The starting design was a 75-residue minibinder directed against a bacterial enoyl reductase (ER) domain-containing protein.

Target sequence: MLVHGASGGVGTAAIQIARALGLTVIGTASTETGRDLVLNLGAAHALDHTAPGYLDKTYALTHGRGVDLIIEMAAHKNLQRDTGILARNGRVVIVGSRGPVEISPRSLMVAEADIRGTALWNMTPDDFHDAYAAIDRLVAEGLIHPVIGKQFPLEEAAEAHRFITNSHALGKVILHPYG

Starting binder sequence: MTEAEKDAVILRAVEEAKRLGYGQADQAWVMETQQYDDDDEVIVTMVGRPAGRPPLIIRIDFRGDEASVRFKILQ

Computed backbone of the complex, before any changes:
């Protein structure tokens, strides 16, 4: 499993969940502190995604098999190259993209691969209940924990938004009611 | 849209959530932001999951000089 941008809120959760499920995880982060966090959460490898050839190194770490699952936070930057390193029947799950990207459809044909988008707003109540039940069990078993990067009182939600847009927090941004 | 105008929209959404009974100190909220450069669009998502209530999702969509606020209670 490859997690692009693995030191953020989605990435830190994805690493831990994948490890609890017995998956081998490769994570990427642009800072040494971010890569240390990625390793400490249980990733087998942490790569610098600003380094040239990091996806070639990712592919080599799979011993030429390719990556079964990619969690993609920046599809506008990475999606074409992601499709080039997928294993047979591999999948890219798009969590974030700032714009369109051109891909070669033949890359998907060769691996018989999937590209799937996801959006939190579109979850059904049943999907949300199922996902949270699974997450709550993993938390209760001590297999995962929230990685909190920055906290704000709920009344400072505007400041929290500006923080997210103007900086790169490790982990989640949390708003505390009365807090 | 100015930053001050965006701030006002965010804070009004929080006040409306409190009016709906979401603002108690029993669980923290998570904030996420997504940006779509080609559309001049920013989506702010806030998720609250208090004990004894269904989760609330707030979506604020800033596009150009417009904003929309949507609330979803997952029962």
């Amino acid at each position: 499993m490859l997690v692009h941008g693995a030191s953020g809120g989605v990435g830190t959760a994805a690493i831990q969940i994948a490890r609890a499920l017995g998956l081998t995880v490769i994570g990427t982060a642009s800072t040494e502190t971010g890569r240390d966090l990625v390793l400490n959460l249980g990733a087998a490898h942490a790569l610098d995604h600003t380094a040239p050839g990091y996806l070639d190194k990712t592919y080599a770490l799979t011993h030429g098999r390719g990556v079964d699952l990619i969690i993609e936070m920046a599809a506008h930057k990475n999606l074409q190259r992601d499709t080039g390193i997928l294993a047979r029947n591999g999948r890219v799950v798009i969590v974030g993209s700032r714009g369109p990207v051109e891909i070669s459809p033949r890359s998907l044909m060769v691996a018989e691969a999937d590209i799937r988008g996801t959006a939190l707003w579109n979850m059904t109540p049943d999907d949300f209940h199922d996902a949270y039940a699974a997450i709550d069990r993993l938390v209760a078993e001590g297999l995962i924990h929230p990685v909190i990067g920055k906290q704000f009182p709920l009344e400072e939600a505007a400041e929290a938004h500006r923080f997210i847009t103007n900086s790169h927090a490790l982990g989640k941004v949390i708003l505390h009611p009365y807090g | 849209m100015t930053e001050a105008e965006k701030d006002a929209v965010i804070l009004r959404a929080v006040e409306e959530a409190k009016r709906l009974g979401y603002g108690q100190a029993d669980q923290a909220w998570v904030m996420e932001t997504q940006q779509y450069d080609d559309d001049d669009e920013v989506i702010v998502t806030m998720v609250g999951r208090p004990a004894g209530r269904p989760p609330l999702i707030i979506r604020i969509d800033f596009r150009g000089d417009e904003a929309s606020v949507r609330f979803k209670i997952l029962q």

The binder lay against the target with a helix and a four-stranded sheet. Its helix met target residues L154 to R162, while its first strand formed backbone hydrogen bonds through W29 and M31 to target L175 and V173. Its third and fourth strands gathered around target W121. All structures and binding changes described here were computed from predicted interfaces, not measured. Each mutant was made from, and compared with, the best design so far, called the parent.

## Mutant 1: M31F, E32Q, Q35H

In the binder's first strand, M31 rested on target A157, A160, H161, I164 and L175, E32 formed a salt bridge with target K172, and Q35 touched target R98. With all three swapped, predicted affinity fell. F31 kept most contacts and H35 still met R98, but neutral Q32 gave up the salt bridge. Either the rigid ring or the lost charge could have contributed, and the swaps could not be separated.

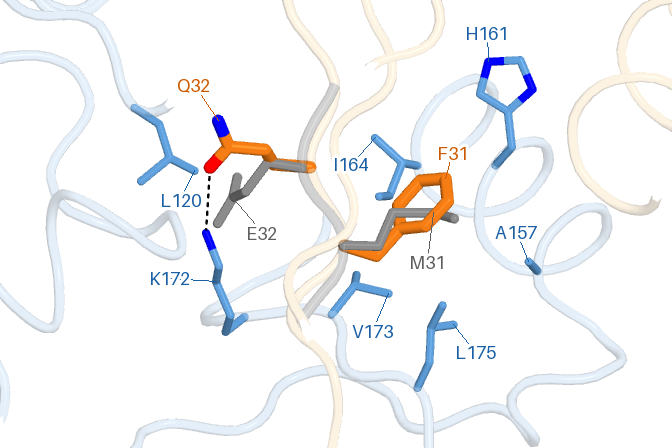
M31F and E32Q near target H161, I164 and K172, with old side chains in gray, new ones in orange and target residues in blue. In every panel, a dashed line is a polar contact in that particular model; the description keeps to bonds found in a majority of the models.

## Mutant 2: D38M

Binder D38, in a loop, lay against target P100. On swapping it for methionine, modelled binding stayed put. M38 touched the same proline and found no further partner, suggesting that charge mattered little here.

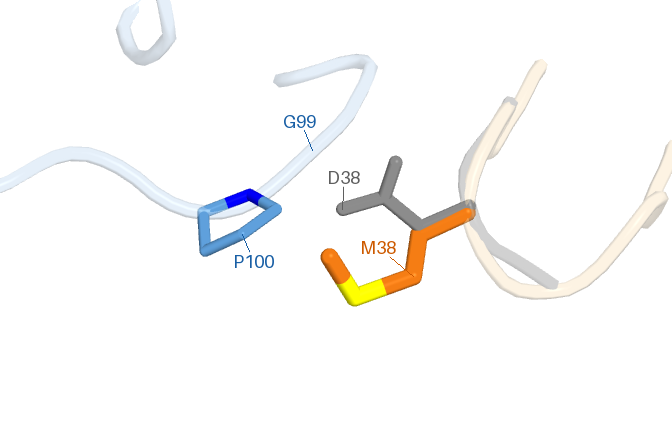
D38M beside target G99 and P100.

## Mutant 3: W29F

W29, in the binder's first strand, covered target L154, L175 and P177. W29F made a tighter binder in the prediction and became the parent. F29 retained both leucines and the backbone bond to L175, although it left P177, and binder T33 gained contact with target I164. The smaller ring may have let the strand settle more comfortably on this nonpolar patch.

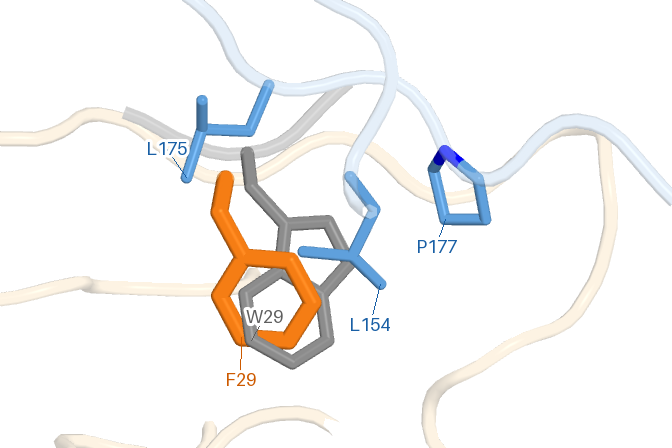
W29F with target L154, L175 and P177.

## Mutant 4: F29L, P55G, R70M

Binder F29 sat on the target's two leucines, loop residue P55 on target F128, and R70, in the fourth strand, on target W121. When the binder carried these swaps, its computed affinity dropped. L29 and M70 kept their partners, whereas G55 scarcely reached F128. Less nonpolar surface and a floppier loop were plausible causes, though no swap was isolated.

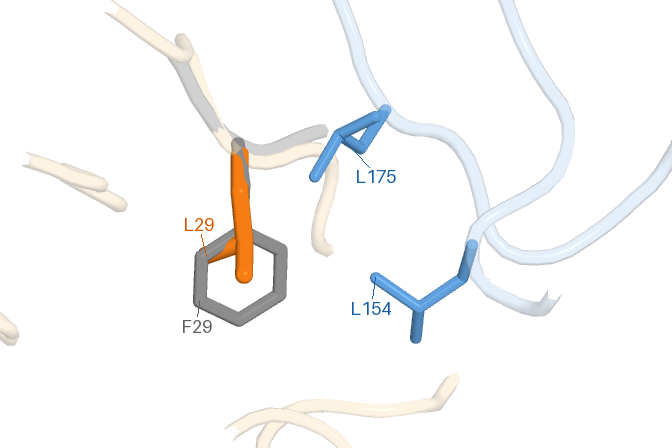
F29L with target L154 and L175.

## Mutant 5: Q24N

Binder loop residue Q24 only grazed target P177. Shortening it to asparagine left predicted binding unchanged. N24 was equally peripheral, so there was probably little to gain or lose.

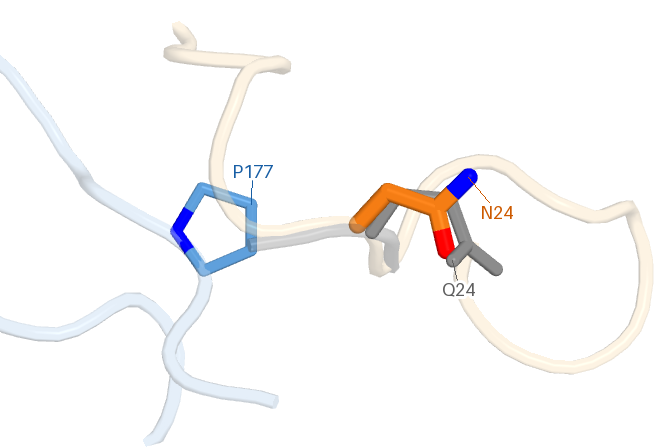
Q24N near target P177.

## Mutant 6: D7L

D7, on the binder's helix, touched target A158 and formed a salt bridge with target R162. D7L was predicted to make a far looser binder. Leucine reached A158, H161 and R162, but binder I10 lost target A158 and binder M31 lost target A157. Nonpolar contact apparently could not replace a negative charge facing the arginine.

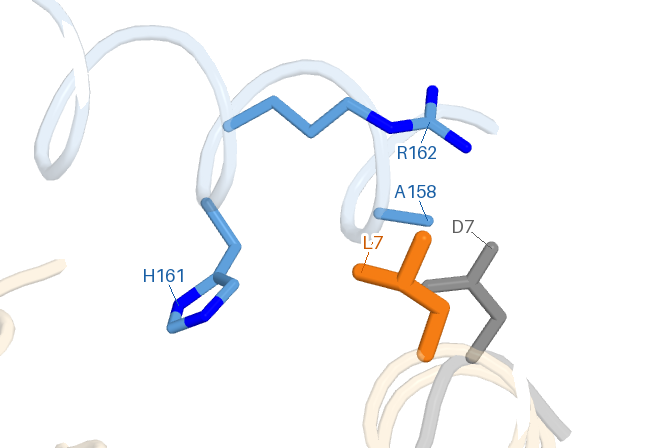
D7L with target A158, H161 and R162.

## Mutant 7: V30R, E32R, T45S

In the binder's sheet, V30 lay on target K172 and I174, E32 now only brushed target V10 and K172, and T45 skimmed target L120. With these swaps, expected affinity held steady. R30 hydrogen-bonded to target Y132 but brought its positive charge near K172, and the two effects may have cancelled. R32 and S45 remained marginal.

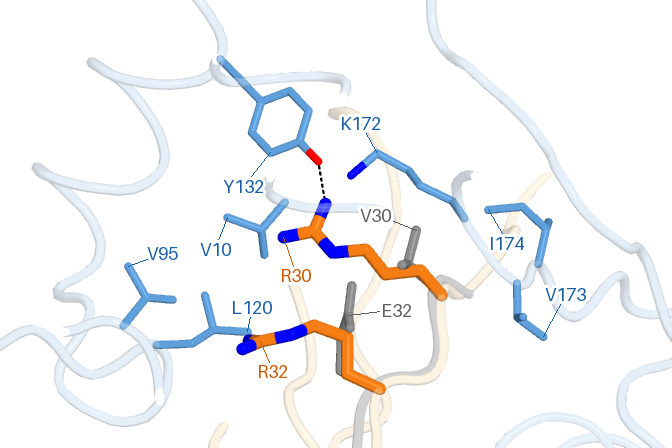
V30R and E32R among target V10, L120, Y132, K172 and I174.

## Mutant 8: D7I

This swap again replaced the binder aspartate that touched target A158 and paired with target R162. Modelled binding went down sharply. I7 retained only A158. Two different nonpolar substitutions had now produced large predicted losses, pointing to the missing salt bridge as their shared cause.

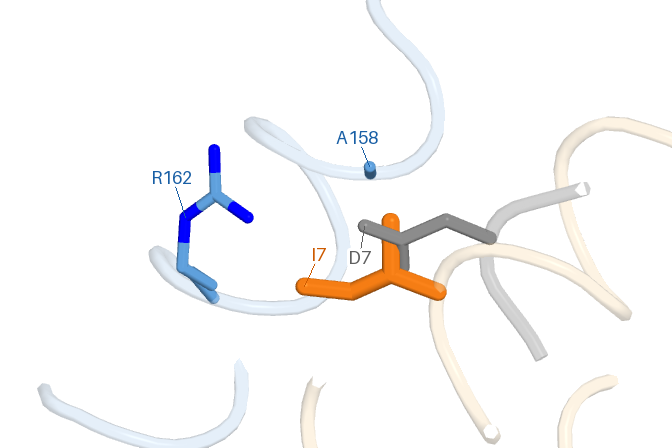
D7I with target A158 and R162.

## Mutant 9: I10L

I10, on the binder's helix, nestled against target A157, A158 and H161. I10L was predicted to bind neither more tightly nor more loosely. L10 kept A158 and H161 while releasing A157, so a similarly sized aliphatic side chain seemed sufficient.

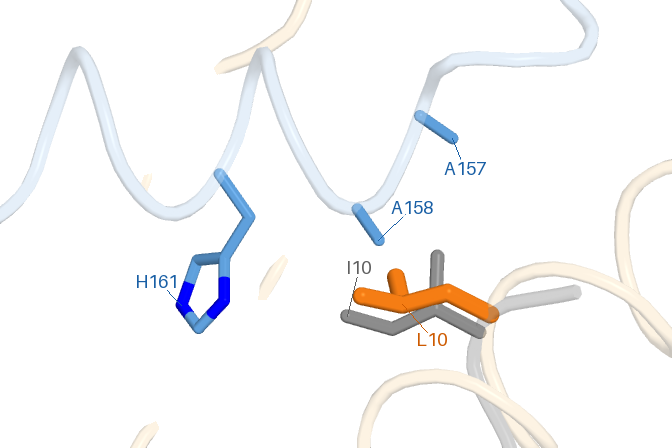
I10L with target A157, A158 and H161.

## Mutant 10: A28V

A28, in the binder's first strand, made only glancing contact with target I174 through P177. With valine there, predicted affinity rose, and the mutant became the parent. V28 rested on target H176. Elsewhere, binder E32 and D61 formed salt bridges with target K172 and R98 respectively, and binder Y36 met target H76. Valine added nonpolar surface and favors strand geometry, which may have steadied the edge of the sheet.

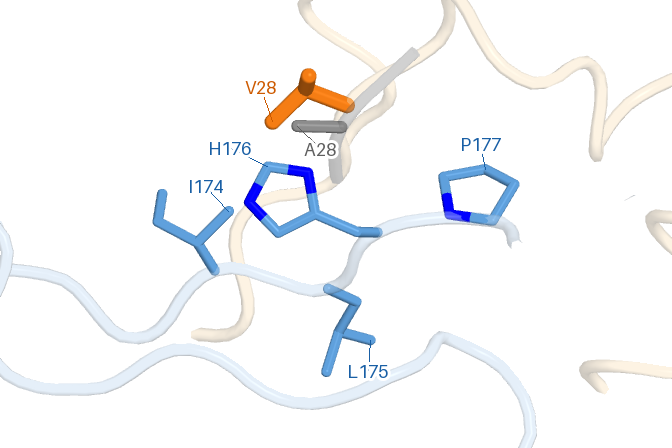
A28V alongside target I174, L175, H176 and P177.

## Mutant 11: M31L

Binder M31 occupied the hollow lined by target A157, A160, H161, I164 and L175. On its swap to leucine, computed binding went down. L31 preserved the backbone bond to target V173 but otherwise touched only A160 and V173. Methionine's long, flexible chain probably fitted where a branched one could not, a reading also compatible with the phenylalanine in mutant 1.

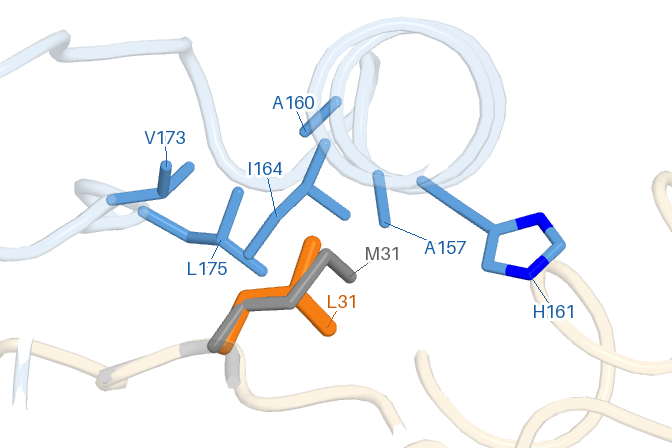
M31L among target A157, A160, H161, I164, V173 and L175.

## Mutant 12: E41Y, I57W, K72F

In the binder's sheet, E41 grazed target R98, I57 lay on target L120 and W121, and K72 both leaned on W121 and hydrogen-bonded to its backbone. Together the swaps gave a much looser binder in the model. Y41 and F72 held no stable contact, and W57 touched target L120 and F128 but not W121. The weakened hold on W121 was a likely cause, although it could not be assigned to one swap.

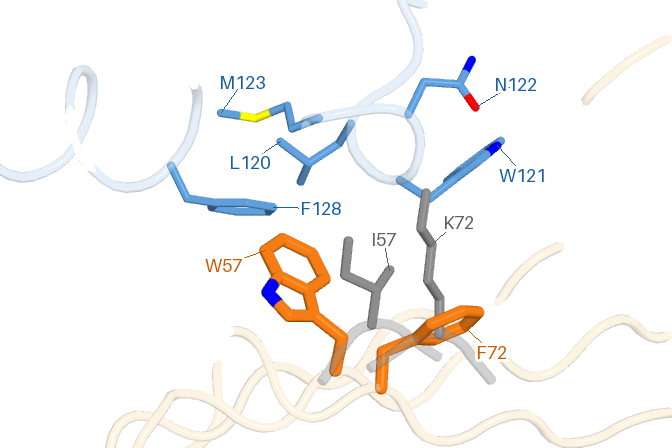
I57W and K72F near target L120, W121 and F128.

## Mutant 13: K6Q

K6, on the binder's helix, made only faint contact with target H161. When the binder carried K6Q, its predicted affinity fell. Q6 was just as marginal, so local contacts did not explain the result. Farther away, contacts were both gained and lost, the losses including the salt bridge from binder E32 to target K172.

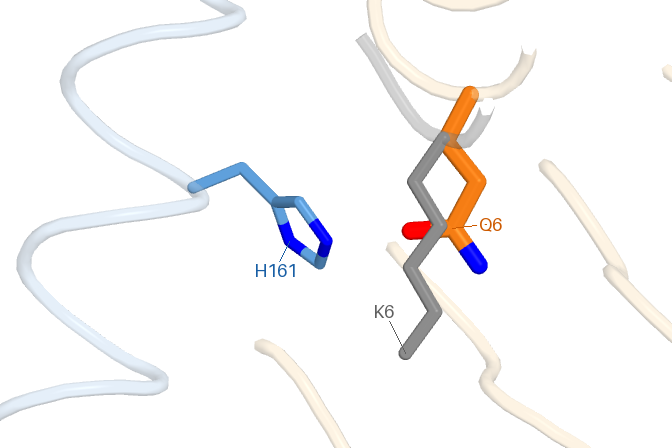
K6Q near target H161.

## Mutant 14: I10K, A25F, D40T

Binder I10 lay on target A157, A158 and H161, loop residue A25 brushed target P177, and D40, in the second strand, hydrogen-bonded to H161. Predicted binding dropped steeply with these swaps. The model could not place the mutant with confidence, leaving its contacts unknown. A charge in the largely nonpolar site of I10 was one possible cause, and removal of the D40 hydrogen bond another.

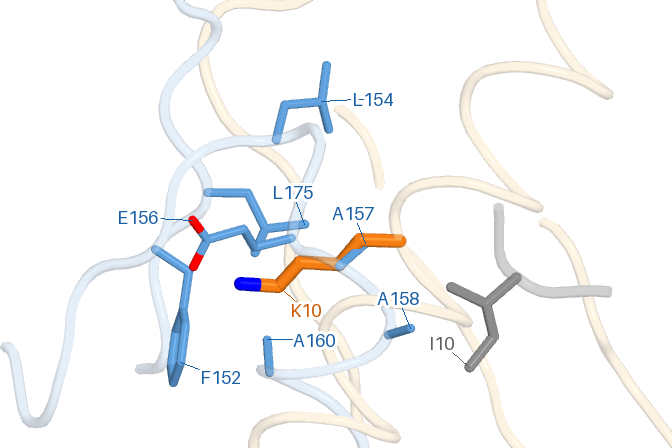
I10K, with the mutant laid onto the earlier design's pose, near target L154, A157, A158 and L175.

## Mutant 15: Q34F, R49D, F71L

Binder strand residues Q34 and F71 lightly touched target M73 and W121 respectively, while loop residue R49 formed a salt bridge with target D136. The combination was predicted to make a tighter binder and became the parent. F34 only skimmed target V10 and M73, D49 had no lasting contact, and L71 stayed marginal, so the swapped residues offered no clear explanation. Binder E32 exchanged its salt bridge for contact with target G9 and V10, and binder Y36 reached target A74, hinting at a reseated first strand.

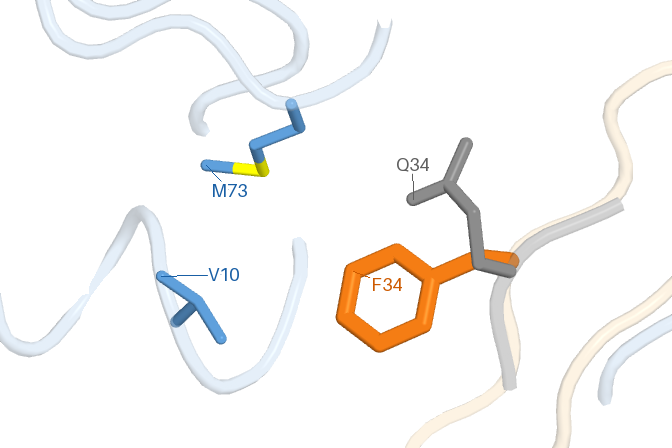
Q34F near target V10 and M73.

## Mutant 16: Q24N

In the new parent, binder Q24 still lay just within reach of target P177. With asparagine in its place, expected affinity held steady. N24 remained at the fringe, as in mutant 5, and a new contact between binder F34 and target M73 brought no evident benefit.

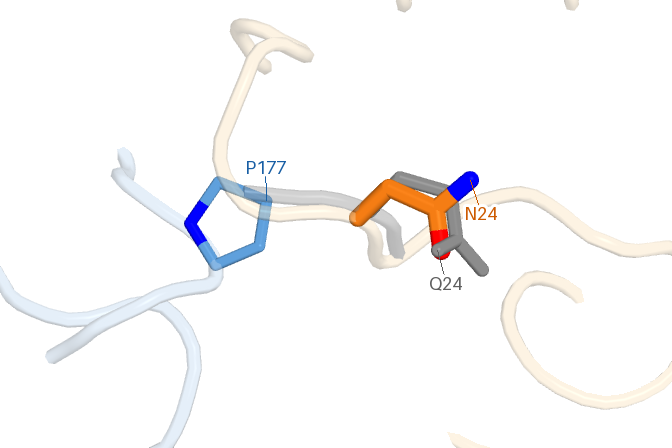
Q24N beside target P177.

## Mutant 17: A25L

Binder loop residue A25 brushed target P177 and G179. On its swap to leucine, modelled binding stayed about the same. L25 rested on G179, and binder Q27 gained target P177, but binder V28 and V30 lost target I174 and K172. Contact appeared to have been redistributed rather than added.

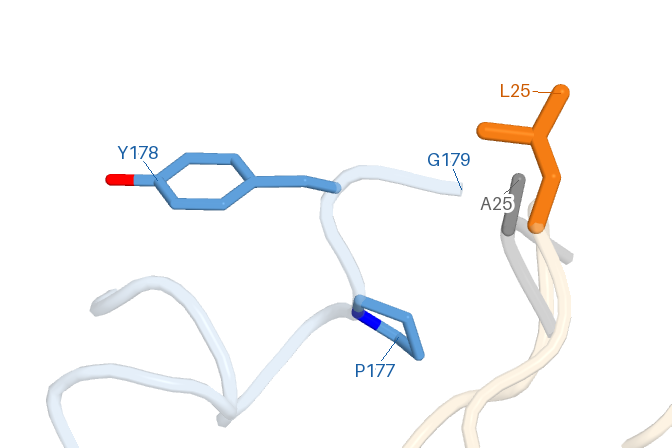
A25L with target P177, Y178 and G179.

## Mutant 18: I10R, E41N, D61I

Binder I10 lay on target A157 and H161. In the sheet, E41 touched and hydrogen-bonded to H161, and D61 formed a salt bridge with target R98. These swaps were predicted to make a far looser binder. R10 placed a positive charge near target R162, N41 lost H161, and I61 had no stable partner. All three changes plausibly hurt, since they added a base and removed acids opposite a basic surface, but their shares remained unknown.

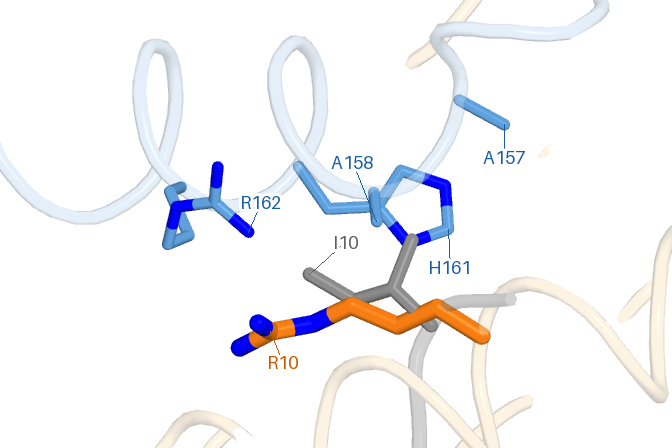
I10R with target A157, A158, H161 and R162.

## The final design and the target's preferences

The best design was mutant 15, which carried A28V, W29F, Q34F, R49D and F71L. It was predicted to bind far better than the starting design, with a confidently modelled interface.

Final binder sequence: MTEAEKDAVILRAVEEAKRLGYGQADQVFVMETFQYDDDDEVIVTMVGDPAGRPPLIIRIDFRGDEASVRLKILQ

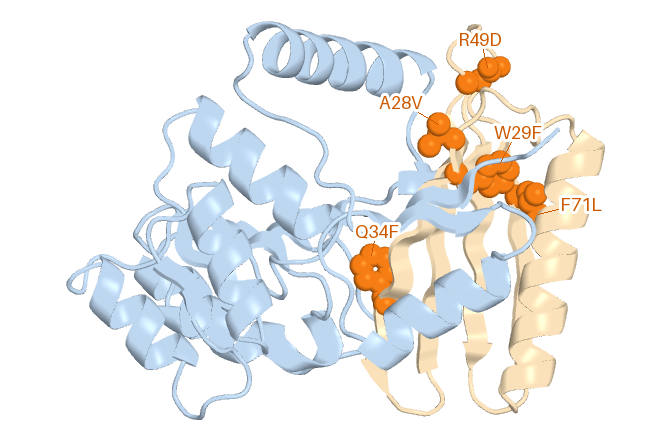
The final complex, with the target in pale blue, the binder in pale orange and side chains that differ from the start as orange spheres.

The predictions favored a binder whose first strand paired with target V173 and L175 and carried well-fitted nonpolar side chains. Single swaps supported valine over alanine at binder position 28, phenylalanine over tryptophan at 29, and methionine over leucine at 31. On the helix, they favored an acid at position 7, facing target R162, and accepted isoleucine or leucine at 10. Keeping K6 was also favored, for reasons the contacts did not reveal.

Other preferences rested on the final contacts and on combined swaps, and were less certain. Target R98 was met by the acidic binder residues D40 and D61, target H161 by a hydrogen bond from E41, and target K77 by D37, with binder Y36 lying on target A74 and H76. Target W121 was held by the aliphatic I57 and the long basic side chains of R59, R70 and K72, while binder P55 covered target F128. Binder loop positions 24, 25 and 38 tolerated the swaps tried singly.

The predictions most clearly disfavored a nonpolar residue at binder position 7. They also argued, less directly, against a positive charge at 10, aromatic rings at 57 and 72, and removal of the acids facing target R98 and H161.